# Substitutions in a minibinder against a Noviherbaspirillum cupin

The target was a cupin domain-containing protein from Noviherbaspirillum.

Target sequence: MPERLHRFAEAEFKWECAHGGIETIAFARVLGSMAINWVDLVRIPPGNSIGCHTHGHEDEEVYIVIDGKGILTMEERQVEVGAGDVAHNPPGGRHGLYNHGERELRLVVVGVPACPVRSAAASGTVPDAAEAC

Starting binder sequence: MSIEEVREEFEDMLRSAHGSRVYEDAPKAAQEEFDRQARRVERAIDAGDLAAVRRLAAEAIERLMELGEEGDIMYLPLGGRLNRFLARI

All structures and binding outcomes here were computational predictions, not experimental measurements.

## Step 1: Glu69 to Gln, Ile73 to Ala, Pro77 to Lys

The model predicted far weaker binding than for the starting design and found no reliable pose. Originally, binder Glu69 touched target Pro2, while in the fifth helix Ile73 lay against target Arg29 and Leu31, and Pro77 against Gly32, Ser33 and Asn37. Shrinking one nonpolar side chain and charging another may have spoiled that fit.

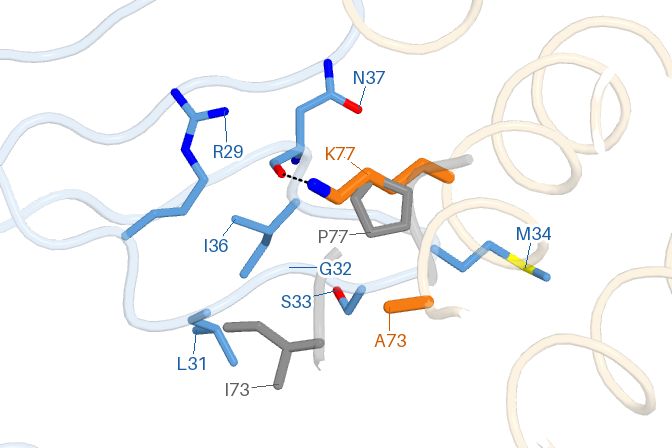
Pro77 to Lys and Ile73 to Ala near target Leu31 and Gly32, with old side chains gray, new ones orange and target residues blue. Each close-up shows one of several predicted models, with close polar atoms joined by dashes; a bond that most other predictions lack is treated as absent in the text.

## Step 2: Ile73 to Trp, Leu76 to Arg, Pro77 to Asn

With these substitutions, the binder was predicted to hold the target far less firmly, with no dependable pose. Binder Leu76 had shared target Gly32 and Ser33 with Pro77. These small loop residues may offer little to larger or more polar partners.

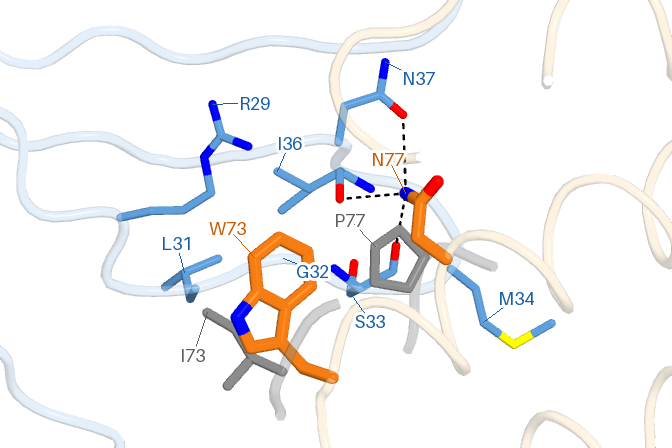
Pro77 to Asn and Ile73 to Trp near target Leu31, Gly32 and Ser33.

## Step 3: Ile73 to Phe, Gly79 to Ala

This variant may well bind more tightly than the starting design, the model suggested. Phe73 kept target Arg29 and Leu31 and added Val30 and Gly32, its flat ring covering more of the strand. Binder Ala79 packed against target Met34, which glycine had only grazed, and alanine also favors helices. Either substitution could have outweighed the lost salt bridge between binder Glu9 and target Arg118. Both were carried forward.

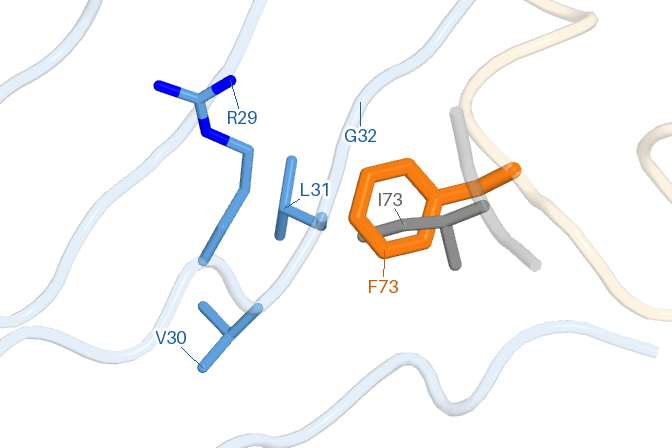
Ile73 to Phe beside target Arg29, Val30, Leu31 and Gly32.

## Step 4: Gly19 to Asn, Asp25 to Trp

This pair was predicted to leave the binder less able to bind than the best design so far. Asn19 leaned on target Glu58, and Trp25 on target Arg29 and Trp38. However, Asp25's salt bridge to Arg29 disappeared, as did binder Ser20's hydrogen bond to target Asp59. Extra packing may not have repaid those polar losses.

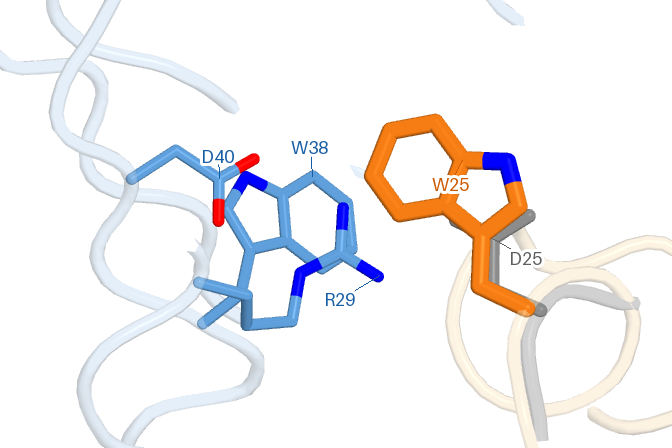
Asp25 to Trp beside target Arg29, Trp38 and Asp40.

## Step 5: Phe73 to Thr, Pro77 to Val, Ala79 to Asn

In the model, this variant performed far worse than the best design so far and lacked a credible pose. It put polar groups where the binder had met target Leu31 and Met34, and replaced the proline. Any of these could have been responsible.

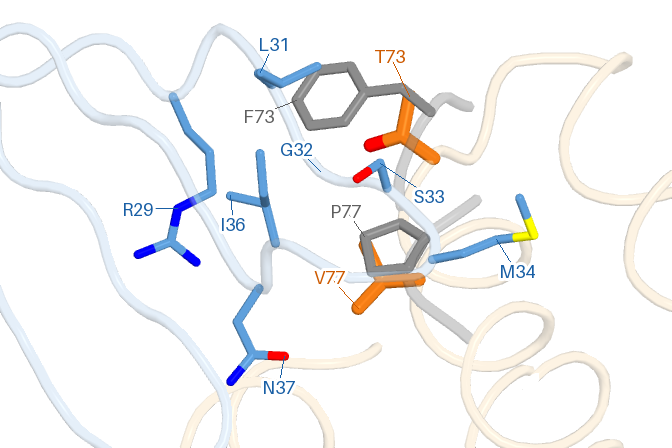
Pro77 to Val and Phe73 to Thr near target Leu31, Gly32 and Asn37.

## Step 6: Leu76 to Val, Arg88 to Asn

Model output indicated impaired binding. Val76 kept target Ser33 and added Met34, while Asn88 gave up a marginal contact with target Pro116. Elsewhere, binder Val22 left target Trp38, and binder Arg84 lost Pro113 and its hydrogen bond to the Met34 backbone. Valine branches close to the backbone and suits helices less than leucine, which might explain the rearrangement.

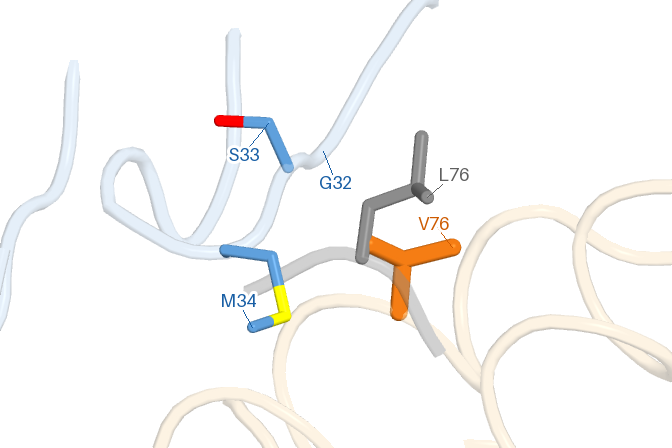
Leu76 to Val beside target Gly32, Ser33 and Met34.

## Step 7: Arg15 to Gly, Pro77 to Phe, Arg88 to Ile

With these substitutions, the predicted hold was far weaker and the pose uncertain. Binder Arg15 had formed a salt bridge with target Glu58, which glycine cannot make. Phenylalanine may also have been too bulky for the proline's place.

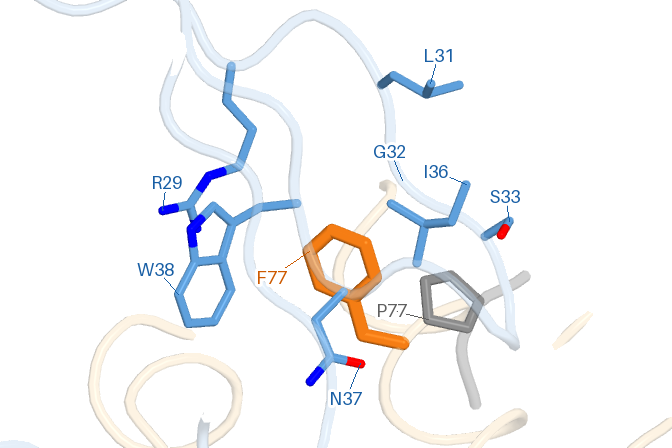
Pro77 to Phe near target Gly32, Ser33 and Asn37.

## Step 8: Arg21 to Tyr, Pro77 to Trp, Arg81 to Met

This variant may well bind far less tightly, as the model could not place it reliably. Binder Arg21, in the second helix, had rested on target Trp38 and paired with Glu61, while binder Arg81 paired with target Asp59. Both charges were removed, but crowding at position 77 could also account for the result.

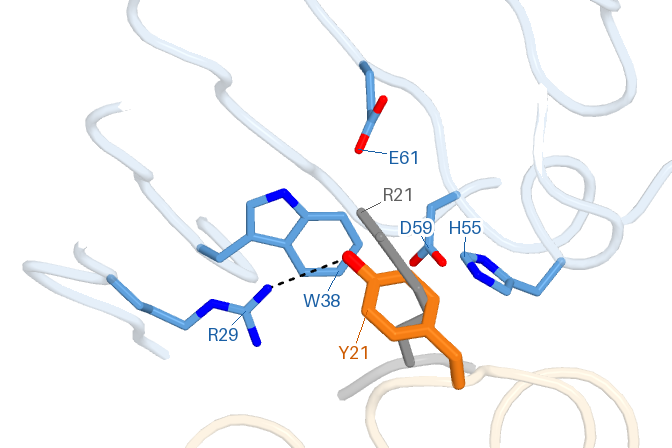
Arg21 to Tyr near target Trp38, Asp59 and Glu61.

## Step 9: Leu76 to Ile, Arg84 to Ala

This pair was expected to leave the binder less able to bind. Like valine, Ile76 touched target Ser33 and Met34, and binder Val22 again left Trp38. Ala84 lost the Met34 backbone hydrogen bond and the Pro113 contact. Binder Arg81 took over both, apparently without fully compensating.

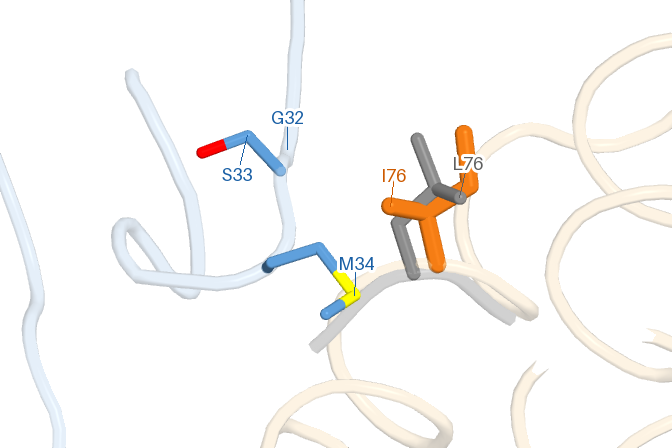
Leu76 to Ile beside target Gly32, Ser33 and Met34.

## Step 10: Val22 to Ala, Phe73 to Pro, Arg81 to Ile

Computationally, this variant performed worse than the best design so far. Ala22 only brushed target Asn37 and Trp38, where valine had packed. Pro73 kept just a faint contact with Gly32, and Ile81 lost the Asp59 salt bridge. The interface had thinned in three places at once.

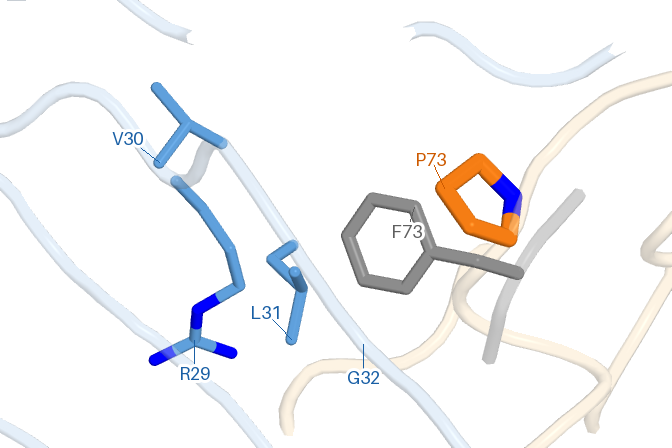
Phe73 to Pro beside target Arg29, Val30, Leu31 and Gly32.

## Step 11: Val22 to Ser, Gly80 to Leu

The model reported greatly impaired binding and no trustworthy pose. Serine offered target Trp38 less nonpolar surface than valine. Binder Gly80 had sat at the edge of target Met34, possibly without room for a side chain.

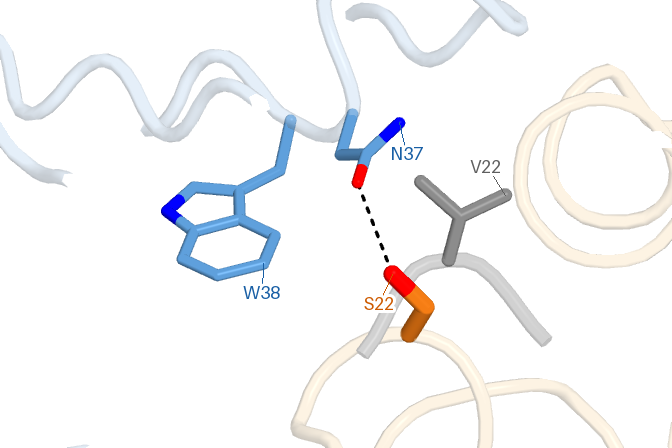
Val22 to Ser beside target Asn37 and Trp38.

## Step 12: Ser16 to Asp, Arg21 to Lys, Pro77 to Lys

So changed, the binder was predicted to hold on far less firmly, with no settled pose. Binder Ser16 had hydrogen-bonded to target Glu58, which aspartate might repel. Lys21 preserved the charge but lacked arginine's flat tip. Every replacement of Pro77 had accompanied a collapse, although always alongside other substitutions.

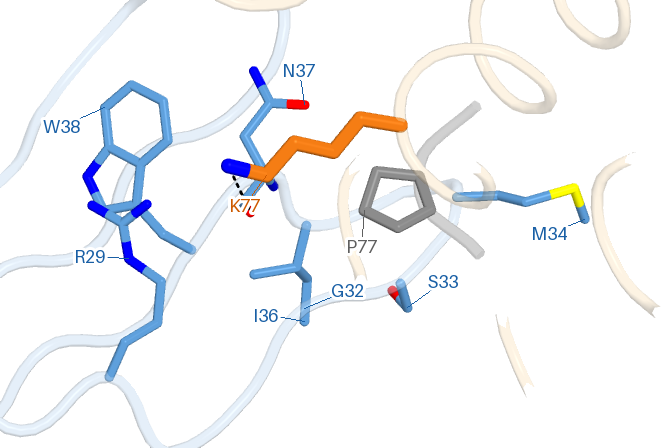
Pro77 to Lys near target Gly32, Ser33 and Asn37.

## Step 13: Ser16 to Thr, Arg21 to Trp, Arg81 to Lys

This variant may well bind about as tightly as the best design so far, according to the model. Thr16 packed against target Glu58 without the hydrogen bond, and Lys81 made no lasting contact. Trp21 lost the Glu61 salt bridge but met target His19, Trp38, His53 and His55. Aromatic packing, and relief from the like charge of target Arg29, may have offset the losses. The variant was not kept.

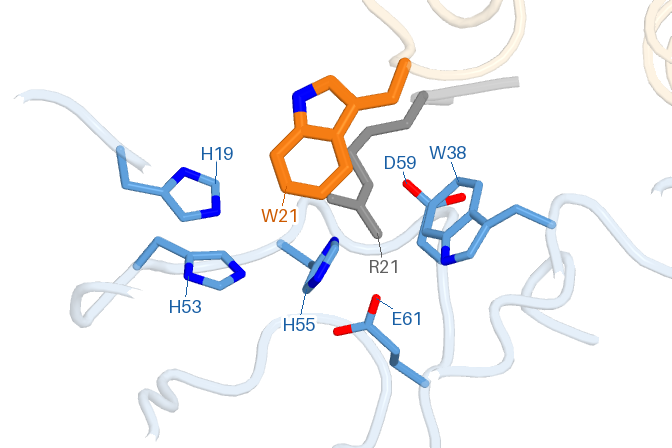
Arg21 to Trp among target His19, Trp38, His53 and His55.

## Step 14: Glu9 to Arg, Ala38 to Leu, Ala57 to Leu

These substitutions were predicted to leave the binder better able to bind. None of these positions, in the first, third and fourth helices, touched the target steadily before or after. Binder Arg81 gained a salt bridge to target Glu58, while binder Ser20 and Arg21 lost hydrogen bonds to Asp59. The contacts did not explain the gain, though the leucines might have improved the binder's own packing. All three were carried forward.

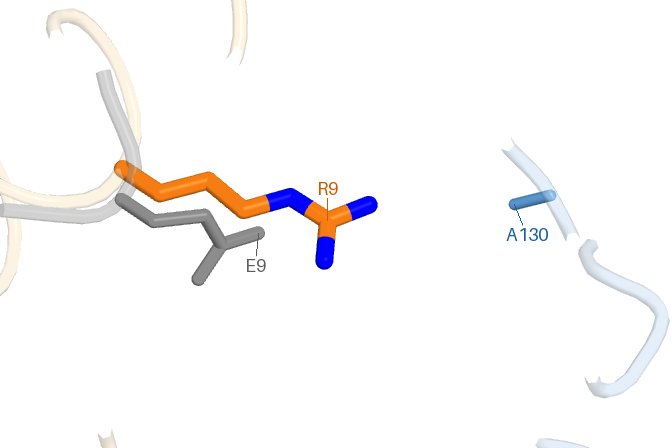
Glu9 to Arg with target Ala130, the old binder overlaid on the new pose.

## Step 15: Ser2 to Asp, Arg21 to Lys, Gly80 to Trp

The modelled variant performed far worse than the new best design, yielding no convincing pose. Binder Ser2 had made no regular target contact. Lysine may have fitted target Trp38 and Glu61 poorly, or Trp80 may have crowded Met34, echoing step 11.

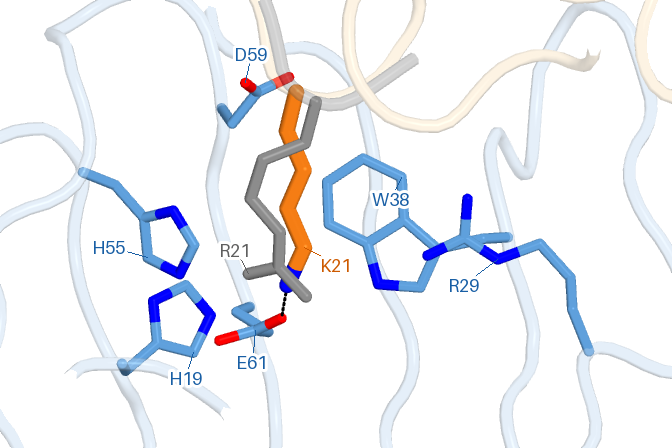
Arg21 to Lys near target Trp38, His55 and Glu61.

## Step 16: Met1 to Lys, Leu76 to Pro

Model output pointed to impaired binding. Binder position 1 stayed off the interface and Pro76 still touched target Ser33, but binder Met74 lost target Arg29 and Ala79 lost Met34. A second proline beside Pro77 may have distorted the helix.

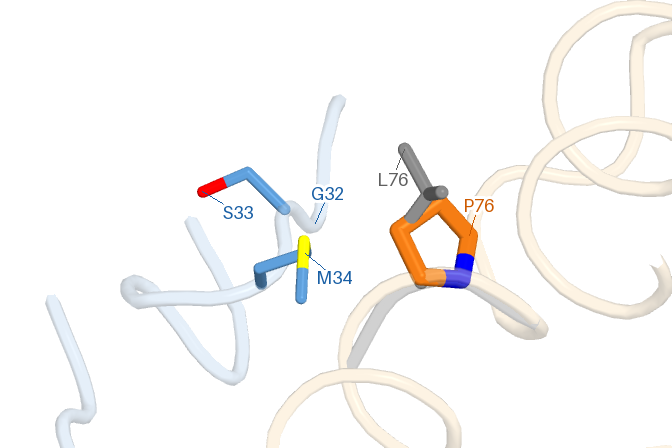
Leu76 to Pro beside target Gly32, Ser33 and Met34.

## Step 17: Met65 to Glu, Arg81 to Gln

With this pair, the binder was predicted to hold the target about as firmly. Glu65 still packed against target Met34, whereas Gln81 lost the Glu58 salt bridge and binder Arg21 left target His55. That bridge therefore seemed dispensable. The pair was not kept.

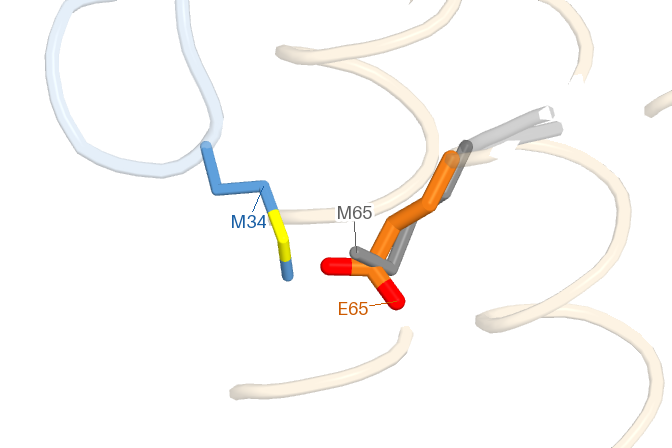
Met65 to Glu beside target Met34.

## The final design

The best design came from step 14, combining Glu9 to Arg, Ala38 to Leu, Ala57 to Leu, Ile73 to Phe and Gly79 to Ala. It was predicted to bind far better than the starting design, with a confidently modelled interface.

Final sequence: MSIEEVRERFEDMLRSAHGSRVYEDAPKAAQEEFDRQLRRVERAIDAGDLAAVRRLLAEAIERLMELGEEGDFMYLPLAGRLNRFLARI

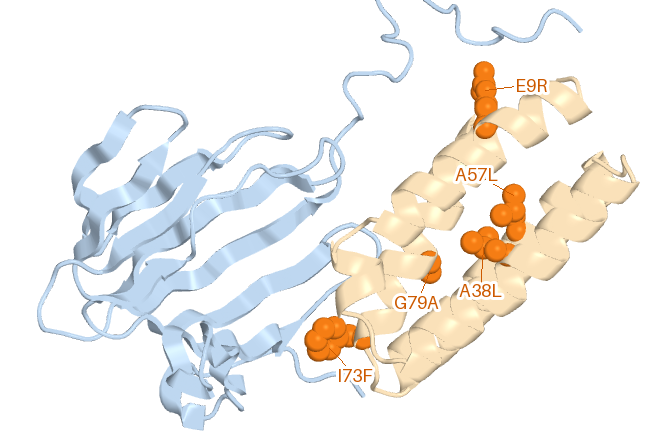
The final complex, with the target pale blue, the binder pale orange and side chains differing from the start as orange spheres.

## What the target wants from a binder

The predictions favored nonpolar packing along target Arg29 to Met34, using binder Phe73, Leu76, Pro77 and Ala79, with Gly80 left small. Around target Trp38, they favored binder Val22 and a large, flat-ended side chain at 21, either arginine or, in one combination, tryptophan. The favored designs also paired binder Asp25 with target Arg29, Ser16 with Glu58, and Arg84 with the Met34 backbone. Binder positions 65 and 81 appeared more tolerant.

The predictions argued against replacing Pro77, adding bulk at 80, shrinking 22 or 73, and putting valine, isoleucine or proline at 76. Because every step combined substitutions, each of these preferences remained an inference.